The target is a 2Fe-2S ferredoxin from Cyanobacteriota, one of a family of small iron-sulfur electron carriers. The site is a stretch of helix and the loop that follows it, and the binder is a nanobody. Every structure and effect described here is a computed prediction, and none has been tested in the laboratory.

Target sequence: MTTVRICQHNSCRKQGAAKVLKAFQTLAPDEVSIEPCRCLGHCGNGSMVLVLPDEIWYCRVLPEEVAAIVDRHLIHGQPIKPMLYRKFHPDQN

Starting nanobody: QLQLVESGGGLVQAGGSMRLSCAASRNIDDYVMGWHRQAPGKQRELVAKIGDEFTFYADSVKGRFTISRDNTKNTVYLQMNSLKVEDTAVYYCAARPFRSASYYWGQGTQVTVSS

This is the structural model for those sequences.
């Protein structure tokens, strides 16, 4: 089962994480679980989104970018490489 | 309990337009509203959904159908343009809260597109 965790810590909320959560709750397929969480441990990097079980981390996610994540990643299985959190997903060298 | 009643279905020629309405029995501000359809012999499929400012359309209807909502009237609409025979189905209004996977369904309205 695919789960999307969206940080709702105060610093992420200042960067629009509440709207990001609403966007995922609206746009994601029904079989995808959307879970707000208090902190993902990396809140200084804007709105943080974690996709499980593949452990794909996105940072600085804007509400208008959620549709692309849903379409490309959640529906078609293709993470959006330019949006990945580089600390955990360094570019292929 | 939220009750949903669809209206506006019927017979229409291919290339035509039709507008479906879904009246809710109470306030829908906290709901993701949607339209699904089921053609004969097929599984029910998502057509469109709307929550706050975010909308989604199935690829088969993108550019032809428009979902909208009027929260002051507790009503959701589906404007269907450039209708095709393959759009023939029973159309169901659906609702779920933003934070829940529990769906409410209407009884459905038949849309028949003839050539």
């Amino acid at each position: 089962m695919t789960t999307v965790r969206i940080c709702q810590h105060n610093s992420c909320r200042k960067q629009g994480a509440a709207k990001v959560l609403k966007a995922f709750q609206t746009l994601a397929p029904d079989e995808v679980s959307i879970e707000p969480c208090r902190c993902l441990g990396h809140c200084g990097n804007g709105s943080m989104v974690l996709v499980l079980p593949d452990e794909i981390w996105y940072c600085r996610v804007l509400p208008e970018e959620v549709a692309a994540i849903v379409d490309r990643h959640l529906i078609h299985g293709q993470p959006i490489k330019p949006m990945l959190y580089r600390k955990f997903h360094p570019d292929q060298n | 309990q939220l009750q949903l009643v669809e209206s506006g279905g019927g017979l229409v020629q291919a290339g035509g337009s039709m507008r479906l309405s879904c009246a809710a029995s109470r306030n829908i501000d906290d709901y993701v509203m949607g339209w699904h359809r089921q053609a004969p012999g097929k599984q029910r499929e998502l057509v469109a959904k709307i929550g706050d400012e975010f909308t989604f359309y199935a690829d088969s209807v993108k550019g032809r159908f428009t979902i909208s909502r009027d929260n002051t009237k507790n009503t959701v609409y589906l404007q269907m343009n450039s209708l095709k025979v393959e759009d023939t189905a029973v159309y169901y209004c659906a609702a779920r809260p933003f934070r829940s996977a529990s769906y409410y369904w209407g009884q459905g309205t038949q849309v028949t597109v003839s050539s």

Numbering is sequential along each chain and follows no antibody scheme. The site comprises target Lys22, Ala23, Gln25, Thr26 and Leu27 in the helix, with Ala28 and Asp30 in the loop. The nanobody meets it mainly through CDR2 and CDR3, while Val32 of CDR1 rests on target Thr26. All mutations are in the binder, and each mutant is built on and compared with the template, the best design up to that point.

Gly51Asn adds a side chain in CDR2, where the glycine only grazes target Thr26. The predicted call is a large loss of binding. The mutant cannot be placed reliably on the target, so the cause is uncertain, but the position may lack room or need a backbone shape that favors glycine.

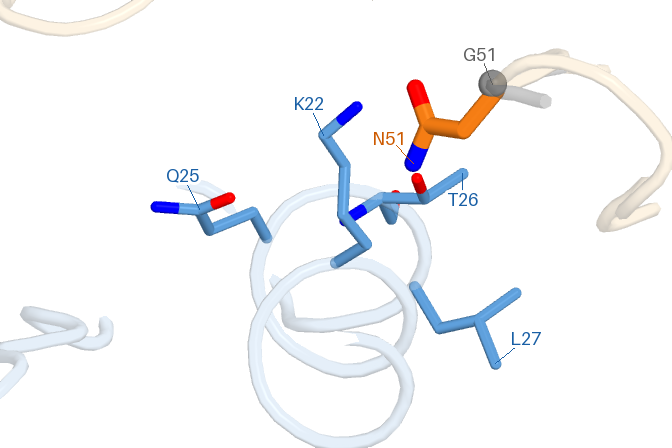
Gly51Asn laid onto the template's pose, with the old residue in gray, the new one in orange and target Lys22, Gln25, Thr26 and Leu27 in blue. Here and below, any dashes link polar atoms that lie close in one sampled model; the text goes by what most predictions agree on, which may be fewer bonds.

Glu53Asp shortens a CDR2 acid that forms a salt bridge with target Lys19. It is expected to leave binding about as it is, and the template stays. Asp53 hardly reaches the lysine, while binder Phe54 now packs against it. Either the bridge contributes little or the new packing makes up for it.

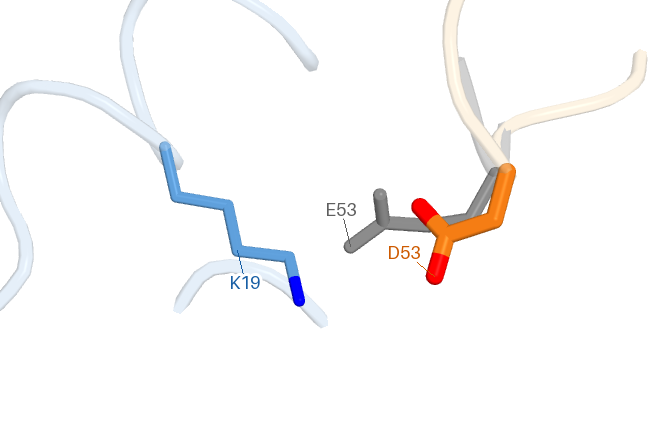
Glu53Asp beside target Lys19.

Arg99Ser removes a long, charged CDR3 side chain that just brushes target Gln25. In the prediction this mutant looks like an improvement, and it becomes the template. Ser99 touches Gln25 just as lightly, and binder Phe54 loses its packing on target Lys22, so the contacts do not explain the gain.

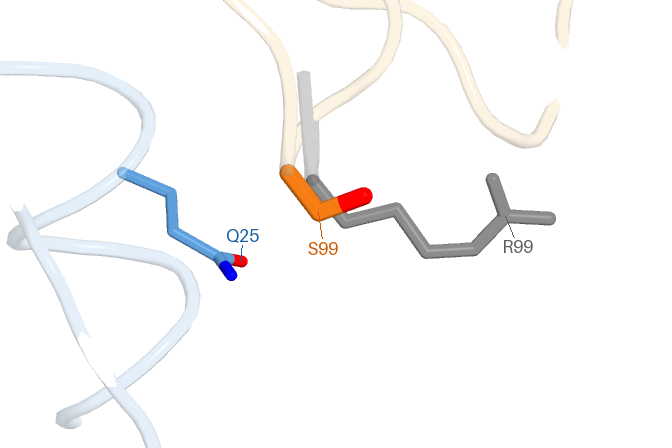
Arg99Ser beside target Gln25.

Phe54Val + Ala101Val alters two loops. Phe54 in CDR2 lies against target Ala23, Thr26, Leu27 and Pro63, whereas Ala101 in CDR3 has no lasting contact. Versus the template, this mutant is predicted to be the stronger binder, and both mutations are carried forward. Val54 keeps Thr26 and Leu27, Val101 packs against target Asp30, and binder Arg96 gains a hydrogen bond to the backbone of target Thr26. Less bulk in one loop and more in the other may seat the nanobody better, though neither mutation can be credited alone.

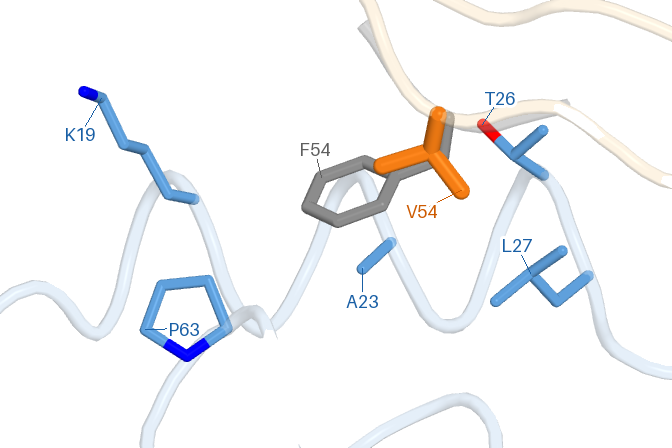
Phe54Val with target Lys19, Ala23, Thr26, Leu27 and Pro63.

Thr55Ala trims a CDR2 residue in marginal contact with target Leu27. Modelled affinity roughly matches that of the template, which keeps its threonine. Ala55 makes the same faint contact, suggesting that the hydroxyl and methyl groups of threonine do little at the interface.

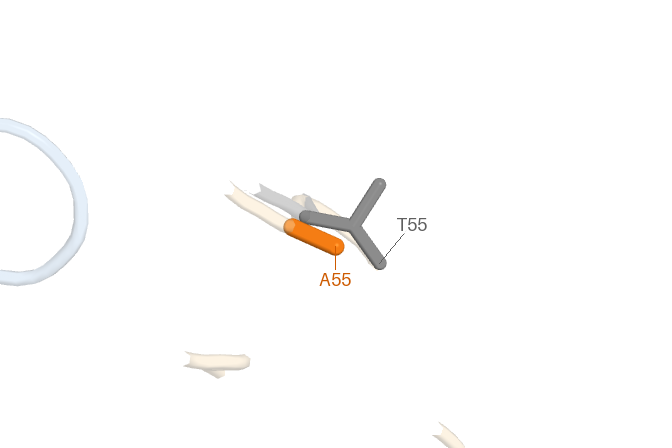
Thr55Ala, with no target residue near enough to be drawn.

Tyr103His replaces a CDR3 residue that both hydrogen-bonds to target Asp30 and leans against it. The prediction is reduced binding. His103 holds no steady contact, and the template's salt bridge from binder Arg96 to Asp30 disappears, as does the packing of binder Lys49 on target Leu27. Binder Asp52 and Val54 pick up packing on target Lys22 and Ala23, respectively. Histidine is probably too short to hold Asp30 as tyrosine does.

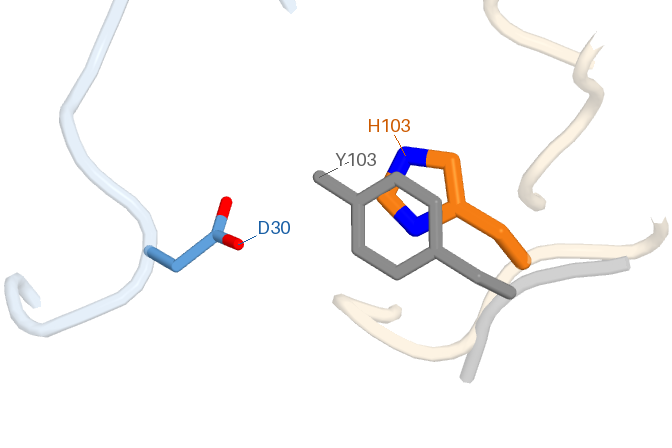
Tyr103His beside target Asp30.

Lys49Thr changes the CDR2 lysine that hydrogen-bonds to the backbone of target Thr26 and Ala28 and lies along Leu27. It is expected to weaken binding severely, and no dependable bound arrangement emerges. The end of a helix exposes backbone carbonyls that suit a lysine's amino group, and threonine likely lacks the reach and charge to engage them.

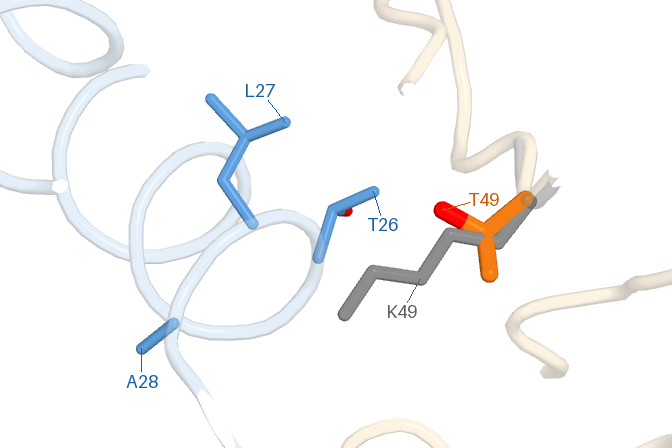
Lys49Thr laid onto the template's pose, with target Thr26, Leu27 and Ala28.

Phe98Tyr + Tyr103Lys changes two CDR3 aromatics, the first resting on target Lys22 and Gln25 and the second holding target Asp30. Against the template, this mutant is computed to be the weaker binder. Tyr98 keeps the same partners and Lys103 forms a salt bridge with Asp30, but binder Arg96 loses its own bridge to that residue. The lysine may compete with the arginine while giving up the ring's packing, although an effect of Tyr98 cannot be excluded.

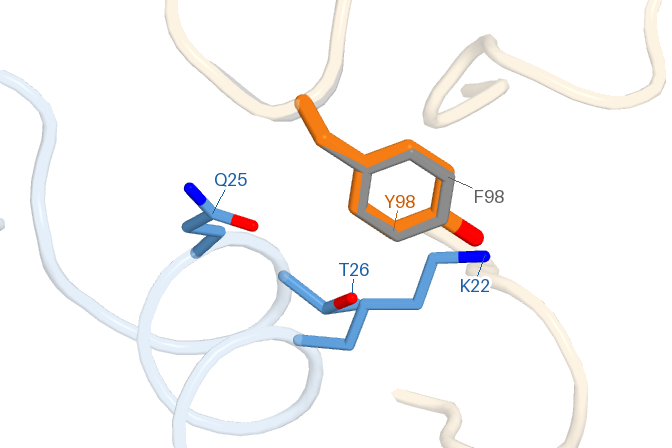
Phe98Tyr with target Lys22, Gln25 and Thr26.

Gly51Ser puts a small polar side chain on the glycine that skims target Thr26. Predicted affinity falls far below the template's, and the model finds no convincing way to dock the mutant. Since serine fares as poorly as asparagine, even a small side chain seems to crowd this spot or disturb the loop.

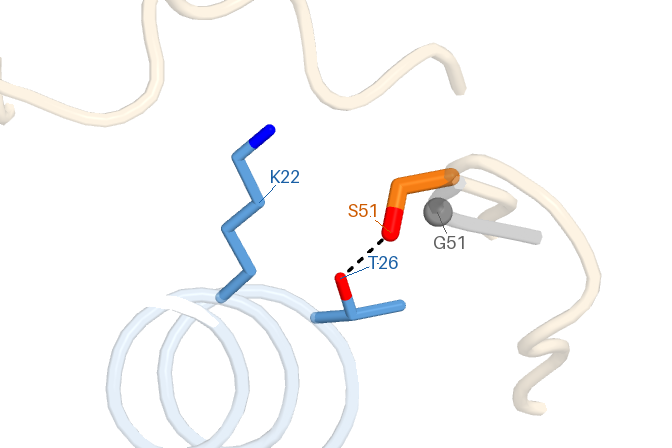
Gly51Ser with target Lys22 and Thr26.

Asp52Gly + Ser99Phe replaces the CDR2 acid that pairs with target Lys22 and the CDR3 serine at the edge of target Gln25. The computed call is sharply reduced binding. With no trustworthy complex, new contacts cannot be assigned. The lost charge pair, a looser CDR2 or the bulky ring could each contribute.

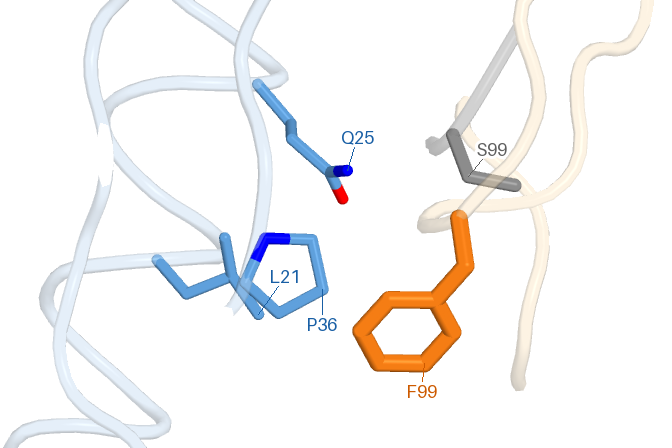
Ser99Phe with target Leu21, Gln25 and Pro36.

Asp52Trp exchanges that same partner of target Lys22 for a large aromatic. Binding is expected to weaken greatly. Trp52 spreads over target Ala18, Lys19 and Lys22, binder Glu53 forms a salt bridge with Lys19, and binder Val54 reaches target Ala23. However, the bridge to Lys22 is gone, binder Lys49 leaves target Leu27, and binder Arg96 loses its bridge to target Asp30. Extra contact along the helix apparently cannot replace these interactions.

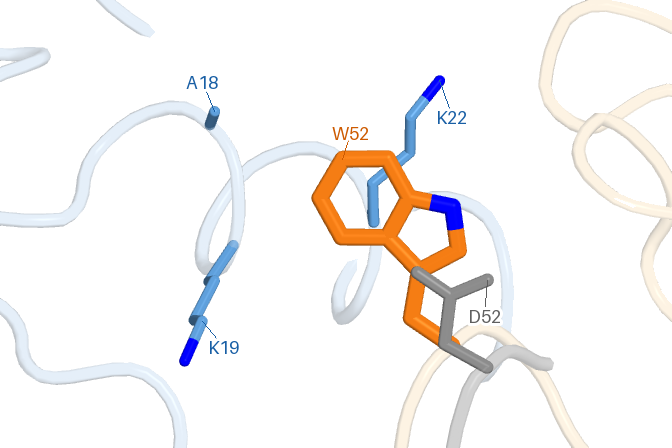
Asp52Trp with target Ala18, Lys19 and Lys22.

Arg96Thr replaces the CDR3 arginine that hydrogen-bonds to the backbone of target Gln25 and Thr26 and pairs with Asp30. As modelled, the mutant looks like a long step backward, with no settled position on the target. Arginine's long, charged side chain can serve the helix and the loop at once, which threonine is probably unable to do.

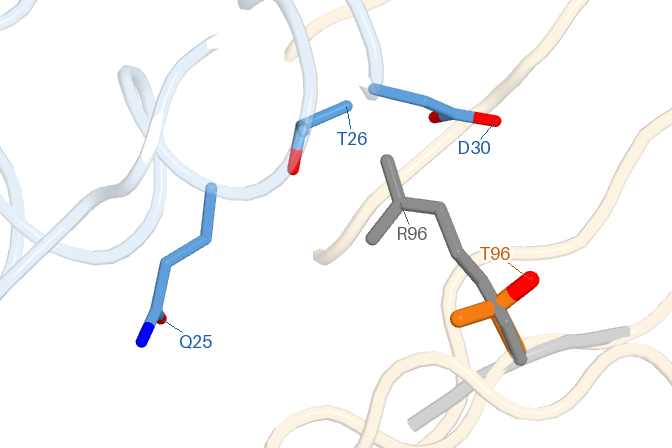
Arg96Thr laid onto the template's pose, with target Gln25, Thr26 and Asp30.

Gly51Tyr + Tyr103Thr adds a ring where glycine lightly touches target Thr26 and removes the ring that holds target Asp30. Relative to the template, it is predicted to be much the weaker binder. Its placement is too uncertain to interpret. Both positions are sensitive in single mutants, so either mutation or both may be responsible.

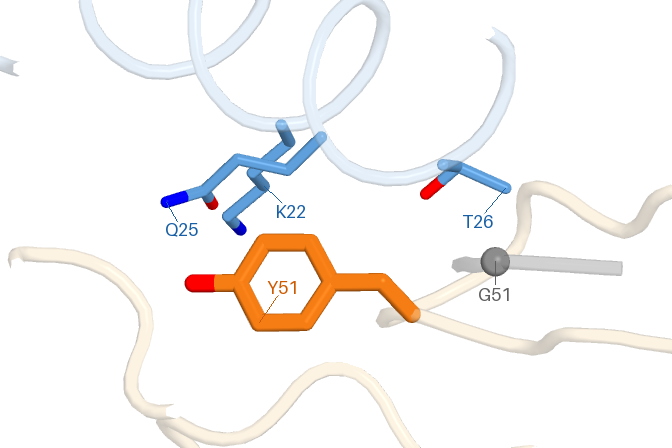
Gly51Tyr with target Lys22, Gln25 and Thr26.

Lys49Ile puts a hydrophobic residue in place of the lysine that engages target Thr26, Leu27 and Ala28. Computed affinity drops steeply, and no reliable complex forms in the model. Isoleucine could in principle pack against leucine, but its side chain donates no hydrogen bonds, which suggests that the lysine's charged tip matters.

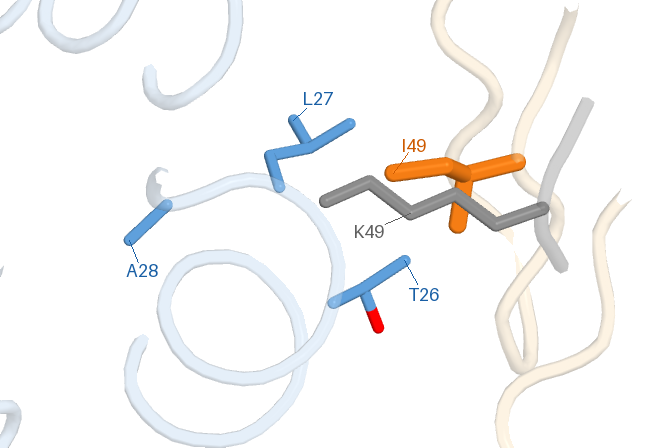
Lys49Ile with target Thr26, Leu27 and Ala28.

Val101Asp changes the CDR3 valine that sits against target Asp30. The prediction is a large reduction in binding. Asp101 still contacts Asp30, but binder Arg96 loses its salt bridge there and binder Lys49 comes off target Leu27. Binder Asp52 and Val54 gain packing on target Lys22 and Ala23, respectively. Repulsion between the neighboring carboxylates is the likely cause.

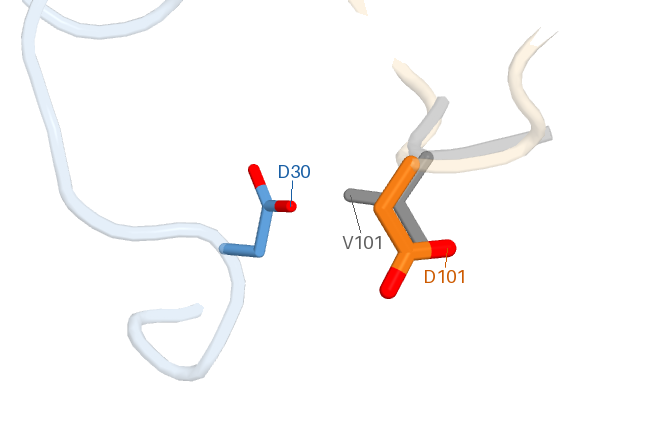
Val101Asp beside target Asp30.

Lys49Asn + Val101Met replaces both the lysine that bonds to the target backbone at Thr26 and Ala28 and the valine next to target Asp30. The pair is expected to weaken binding drastically, and the model cannot place it with confidence. Losing the lysine may be enough, given the threonine and isoleucine mutants, so the effect of Met101 remains unknown.

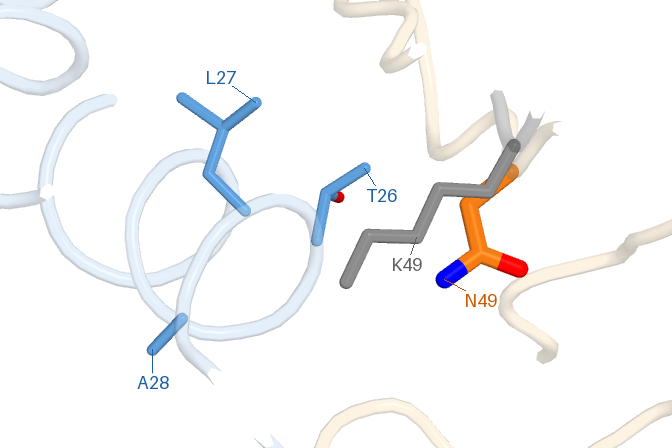
Lys49Asn with target Thr26, Leu27 and Ala28.

The best design of the series is Phe54Val + Arg99Ser + Ala101Val. It is predicted to bind far better than the starting nanobody, though confidence in its modelled interface is only moderate.

Final nanobody: QLQLVESGGGLVQAGGSMRLSCAASRNIDDYVMGWHRQAPGKQRELVAKIGDEVTFYADSVKGRFTISRDNTKNTVYLQMNSLKVEDTAVYYCAARPFSSVSYYWGQGTQVTVSS

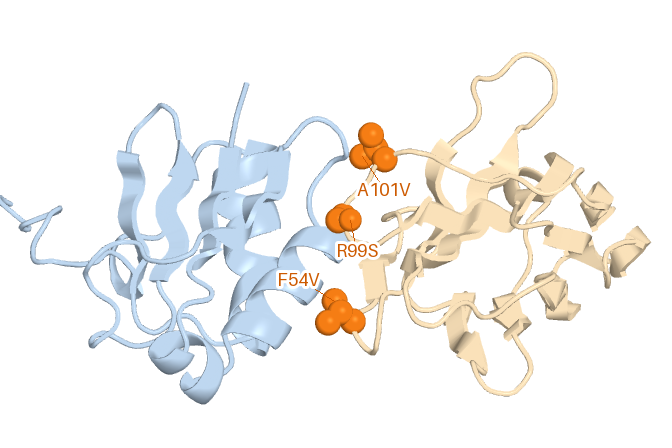
The whole final complex, with the target in pale blue, the binder in pale orange and the side chains that differ from the start as orange spheres.

The predictions favor a binder that holds the end of the target helix with long, positively charged hydrogen-bond donors. Binder Lys49 serves the backbone of target Thr26 and Ala28, and binder Arg96 serves the backbone of target Gln25 and Thr26 along with the side chain of Asp30. They also favor glycine at binder position 51, an acid at 52 facing target Lys22, and tyrosine at 103 against target Asp30. Compact hydrophobic residues at binder positions 54 and 101 do well as a pair, and serine is preferred to arginine at 99. Binder Val32 and Phe98 add packing whose separate worth is untested, while positions 53 and 55 tolerate the modest changes tried.

The predictions argue against shortening binder Lys49 or Arg96, adding a side chain at 51, trading Asp52 for bulk, replacing Tyr103, or setting an acid at 101 beside target Asp30. Added contacts along the helix are no sign of progress in themselves, since every mutant that gains them while losing the bridge from binder Arg96 to target Asp30 is predicted to bind more weakly.